# Designing a minibinder for peptidyl-tRNA hydrolase

A tryptophan lying among prolines in a loop distinguishes this site on peptidyl-tRNA hydrolase from Varanus komodoensis. Nearby runs a second stretch, carrying glutamates and another proline. All structures and outcomes here come from computer prediction, and no binding has been measured experimentally.

Target, possibly a single domain: MASRVLVQYVVLRGDLRREPLSWPLGALVAQACHAALAVVHAHYAHADTAAYLAQGGGMRTVVLEAPDEHALSALAETLQKNGIDHKVWVEQPENVATCVALRPYPKEHVHRHLKTFKLLK

Starting binder, 94 residues: SNSADMREIRRLLAEVIRLLREVREVAAEIAAVGPGGEQDRARRRMQRLLREILRKLRRVEELLAREDDPEARRLFEYFWRTAEDYAQYYGLSV

The binder meets the target with helices 1 and 3. Each step makes replacements in the baseline, the best design so far, and is compared with it.

## Helix 1 and the two target stretches

Q: Binder R21 hydrogen-bonds to the backbone of target S22 and rests on P24. Binder R24 lies against target W23 and forms a salt bridge with E94, while binder D85 touches target P93. What follows from R21L, R24L and D85T?

A: The variant is inferior by the score. It cannot be placed confidently on the target, so its contacts are unknown. Leucine can make neither arginine's polar bonds, a plausible cause, though the replacements are not separated.

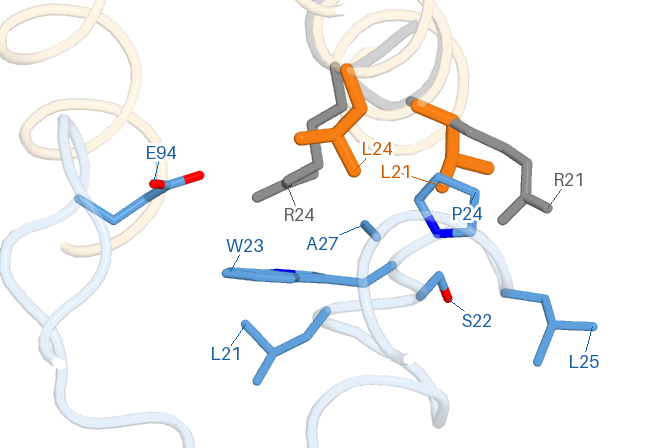
R21L and R24L, overlaid on the earlier pose near target S22, W23, P24 and E94, with old side chains gray, new ones orange and target residues blue. Throughout, dashed lines are the polar contacts of just the one model drawn; a bond that most other predictions lack is treated as absent in the text.

Q: Binder A27, in helix 1, has no lasting target contact. What does A27K do?

A: It is far superior by the score and becomes the baseline. Lysine forms a salt bridge with target E91 and a hydrogen bond to the Q92 backbone. Its long, positive side chain probably reaches an acidic stretch that alanine cannot.

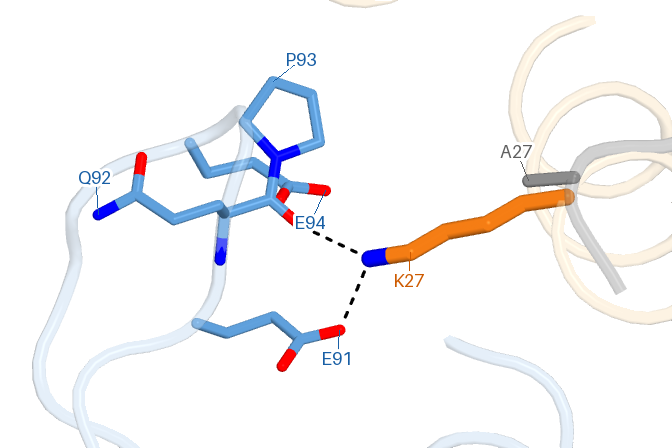
A27K beside target E91, Q92, P93 and E94.

Q: Binder R18 makes no steady contact, E25 grazes target P24, and Y86 packs against target P93 and E94, hydrogen-bonding to the latter. How do R18P, E25I and Y86F fare?

A: Together they are superior by the score, and all are carried forward. Binder P18 stays off the target, I25 settles against target P24, and F86 keeps the packing without the hydrogen bond. Binder D85 gains target E94, while Y89 loses target Q92. Nonpolar cover for the proline may help, but no replacement can be credited individually.

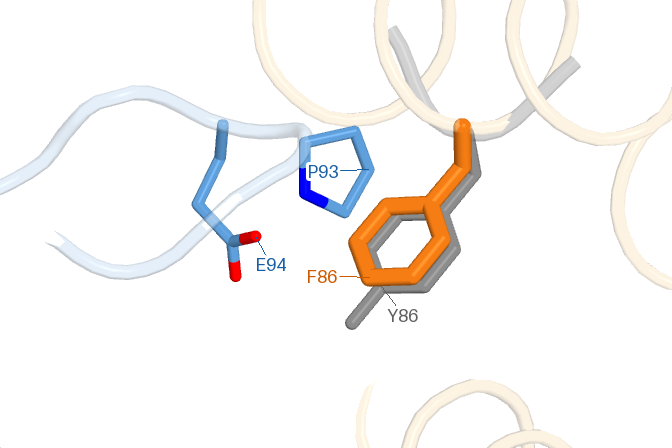
Y86F beside target P93 and E94.

## Around the proline and tryptophan loop

Q: Binder I17 rests on target P20, Y78 on target L21, and R24 on target W23 and P24 while pairing with E94. What happens with I17A, R24K and Y78E?

A: By the score, this combination is inferior. Binder K24 keeps the packing and pairs with both target E91 and E94, but A17 and E78 only brush their partners, and binder D85 leaves target E94. Lost nonpolar contact may outweigh the added salt bridge.

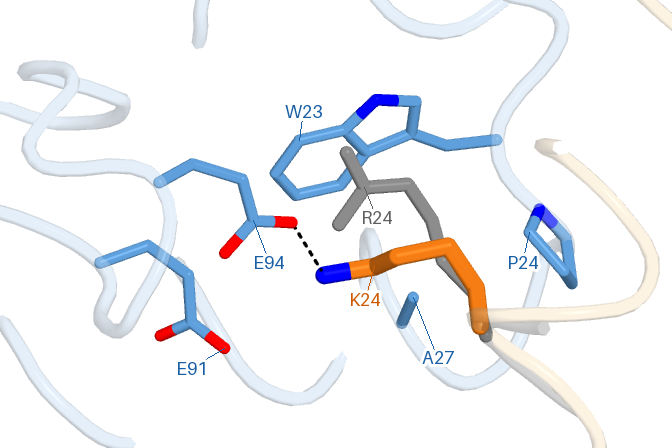
R24K with target W23, P24, E91 and E94.

Q: Binder I17 and L75 both touch target P20. Binder R21 lies on target P24 and now bonds to the backbone at S22 and W23. What comes of I17L, R21K and L75S?

A: The result is far inferior by the score. Binder L17 shifts to target E19 and S22, S75 has no steady contact, and K21 merely skims target S22 and P24. Binder I25 also loses target P24. Uncovering P20 and losing arginine's backbone bonds could both contribute.

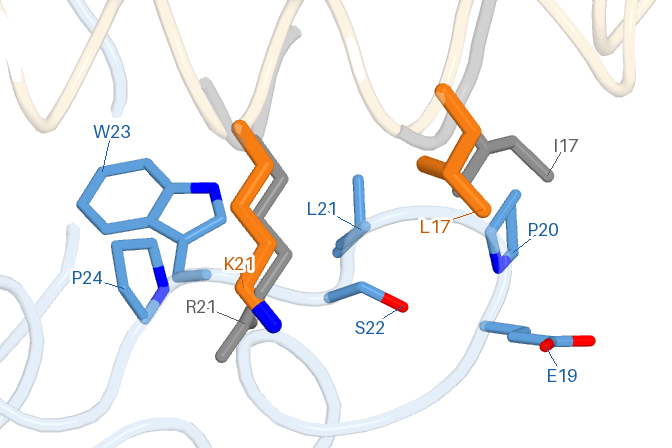
I17L and R21K along the target loop from E19 to P24.

## The interface margins and helix 3

Q: Binder A65, in helix 2, has no steady target contact. Does A65R matter?

A: The score is about unchanged, and the baseline stays. Arginine finds no partner either, probably because this helix is away from the site.

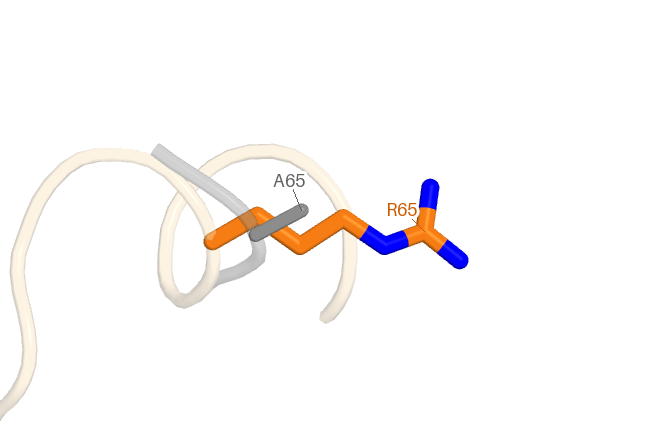
A65R, with no target residue close enough to draw.

Q: Binder L20, in helix 1, also lacks a steady contact. What about L20R?

A: It is roughly level by the score and is not kept. Arginine grazes target L21, while binder R81 bonds to the target E94 backbone and binder T82 packs against E94. These added contacts bring no evident gain.

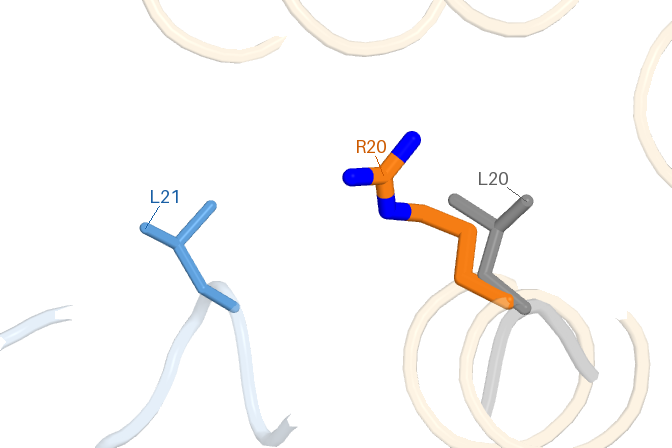
L20R near target L21.

Q: In helix 3, binder Y78 packs against target L21 and D85 against target E94. How do Y78L and D85L compare?

A: The pair is superior by the score and joins the baseline. Binder L78 touches target P20 and L21 only lightly, L85 stays against target E94, and binder K27 gains a salt bridge to that glutamate. Removing a negative charge beside E94 may relieve repulsion, although neither replacement is tested alone.

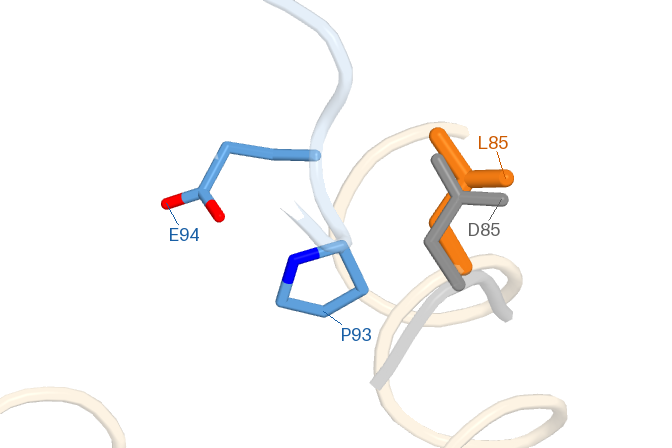
D85L beside target P93 and E94.

Q: Binder L20 still has no steady contact. What does L20R do in this baseline?

A: Here it is inferior by the score. Arginine brushes target P20 and L21, nonpolar side chains that offer its charge no partner. That may explain why it does not help, but not why the outcome differs from before.

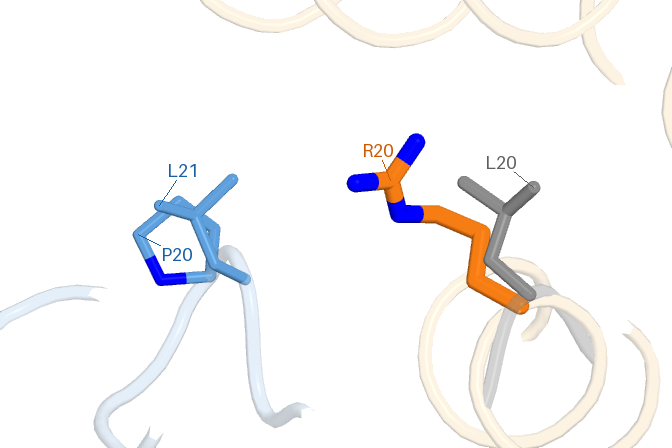
L20R near target P20 and L21.

Q: Neither binder L20 nor V26, both in helix 1, holds a target contact. What if L20R comes with V26I?

A: The score rates the pair inferior. Binder R20 again skims target P20 and L21, and I26 stays clear. The outcome resembles L20R alone, so it says little about V26I.

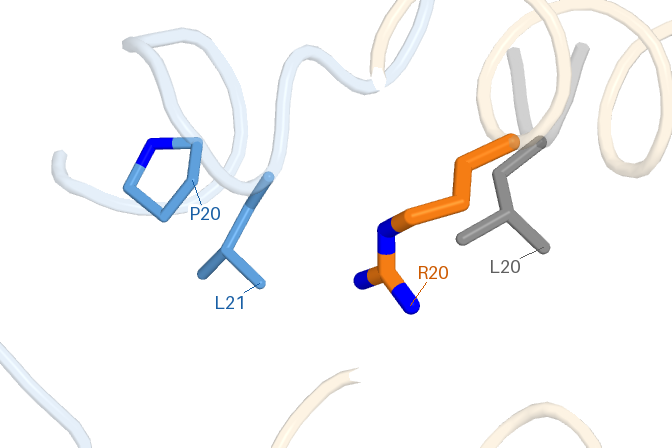
L20R, made with V26I, near target P20 and L21.

## Near target E94 and P20

Q: Binder R24 rests on target W23 and P24 and pairs with E94. What is the effect of R24Y?

A: Tyrosine is inferior by the score. It packs against all three and hydrogen-bonds to E94, while binder L78 settles on target L21. The salt bridge is gone, however, suggesting that a neutral hydroxyl is a poor substitute for positive charge here.

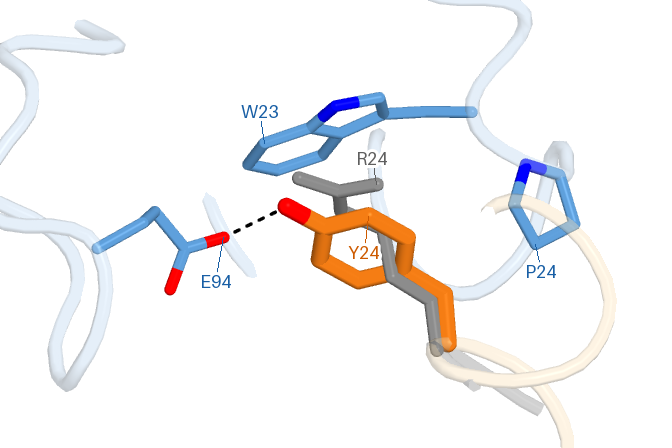
R24Y with target W23, P24 and E94.

Q: Binder L20 and helix 3's R73 have no steady target partners. How does L20R with R73Q do?

A: This variant proves inferior by the score. Binder R20 grazes target P20 and L21, and Q73 contacts nothing steadily. L20R alone could account for the result.

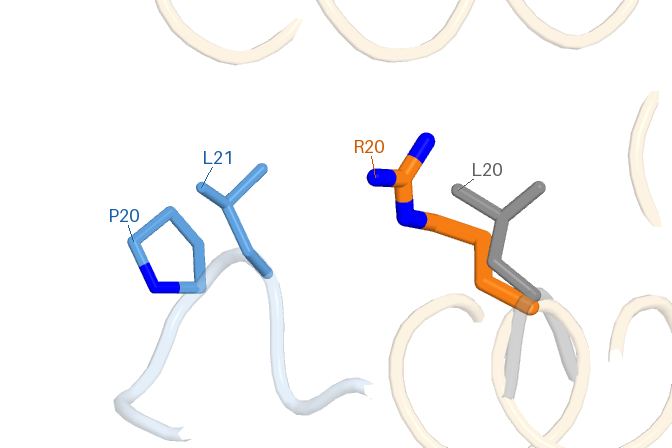
L20R, made with R73Q, near target P20 and L21.

Q: Binder Q47, in helix 2, is out of steady contact, like L20. What results from L20R and Q47A?

A: The score is much the same, so neither is kept. Binder R20 brushes target P20 and L21, and A47 remains apart. Binder T82, L85 and Y89 gain packing on target E94, P93 and Q92, respectively. Meanwhile binder I17 loses target P20, and K27 loses its bonds to target Q92 and E94. Gains and losses may cancel.

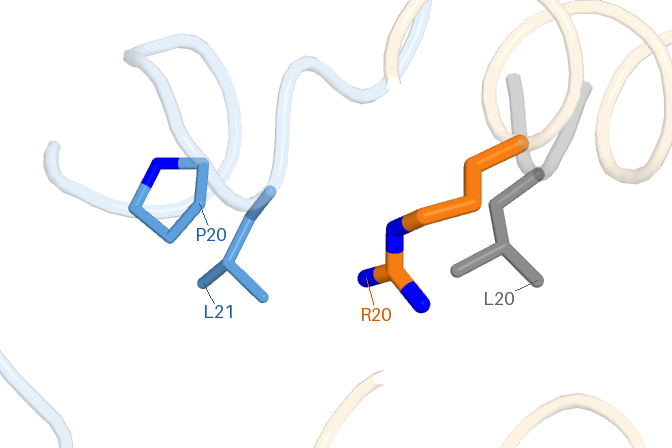
L20R, made with Q47A, near target P20 and L21.

Q: Binder K27 pairs with target E91 and E94 and bonds to the Q92 backbone. Binder F79 rests on target P20, and F86 on target P93 and E94. What do K27R, F79L and F86R yield?

A: By the score, the variant is far inferior. Binder R27 retains only target E91, and L79 loses target P20. Binder R86 packs against target P93 and pairs with E94, while binder L78 and L85 gain target L21 and P93, respectively. The new contacts apparently fail to offset the losses, though no single cause is isolated.

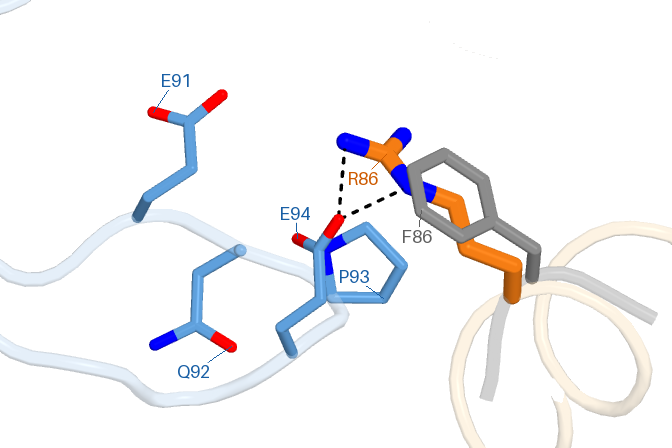
F86R beside target E91, Q92, P93 and E94.

## The binder's tail and helix 3

Q: Binder L20, V26 and the loop residue S93 all lack steady contacts. What happens with L20R, V26I and S93R?

A: The three together are inferior by the score. Binder R20 skims target P20 and L21, the other two find no partner, and binder I25 loses target P24. That lost packing may add to any cost of L20R.

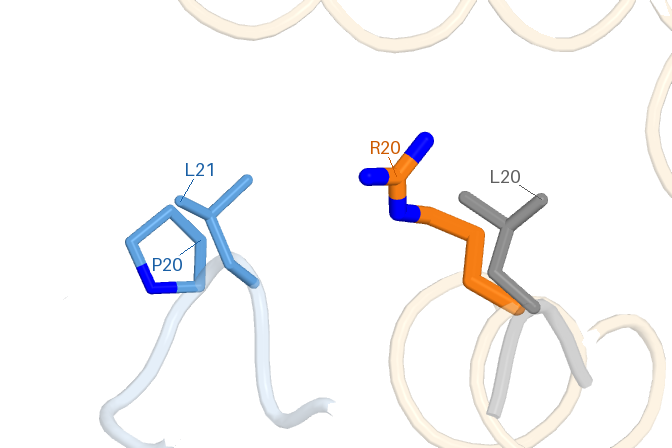
L20R, made with V26I and S93R, near target P20 and L21.

Q: Binder W80, in helix 3, makes no steady target contact. How does W80R fare?

A: The score hardly moves, and the baseline stands. Arginine makes no contact either, so this position probably faces away from the target.

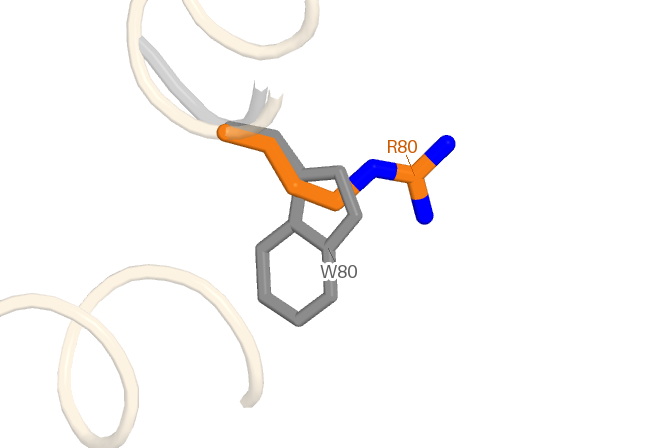
W80R, with no target residue near enough to show.

Q: Binder F79 packs against target P20. What does F79A do?

A: It is far inferior by the score. Alanine loses the contact, though binder L78 gains target L21. Aromatic rings stack well on proline, and since leucine also fails to hold P20 from here, the ring's size and flat face probably matter.

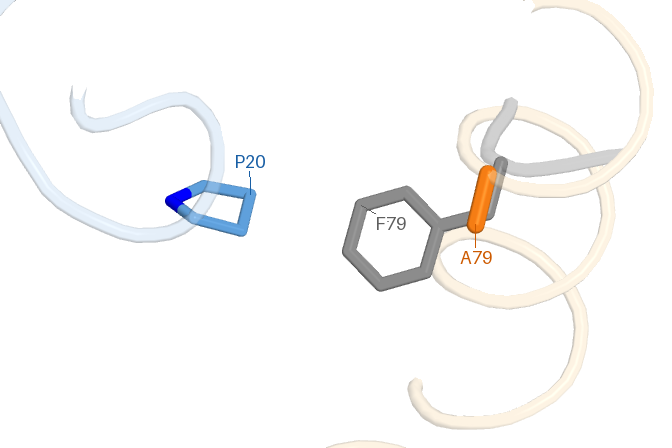
F79A beside target P20.

## What the target asks of a binder

The best design carries R18P, E25I, A27K, Y78L, D85L and Y86F. It is far superior to the start by the score, with a confidently predicted interface.

Best design: SNSADMREIRRLLAEVIPLLREVRIVKAEIAAVGPGGEQDRARRRMQRLLREILRKLRRVEELLAREDDPEARRLFELFWRTAELFAQYYGLSV

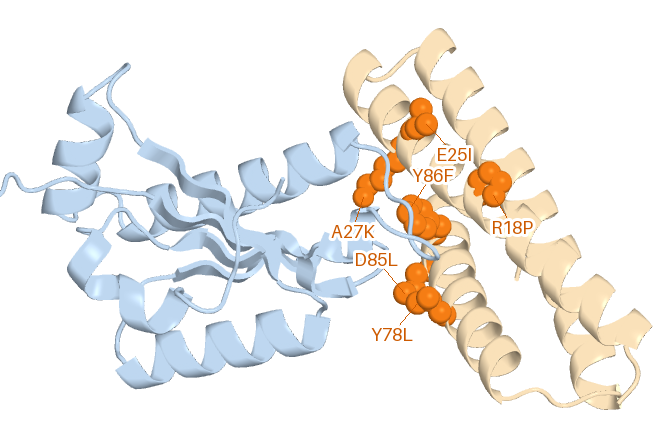
The final complex, target pale blue and binder pale orange, with side chains that differ from the start as orange spheres.

The predictions favor nonpolar cover for the target's prolines: binder I17, L75 and especially the aromatic F79 on P20, binder I25 on P24, and binder F86 and Y89 on P93. They also favor long, positive side chains on helix 1. Binder R21 bonds to the target's S22 and W23 backbone, R24 lies on W23 and pairs with E94, and K27 reaches E91, Q92 and E94. Beside E94, the favored design has leucine in place of aspartate at binder position 85. Single replacements give the firmest evidence, at binder positions 24, 27 and 79.

The predictions argue against shrinking the side chains around target P20, removing the charge at binder position 24, or putting arginine at binder position 20. Replacing binder R21 also looks risky, though it is only tried alongside other replacements.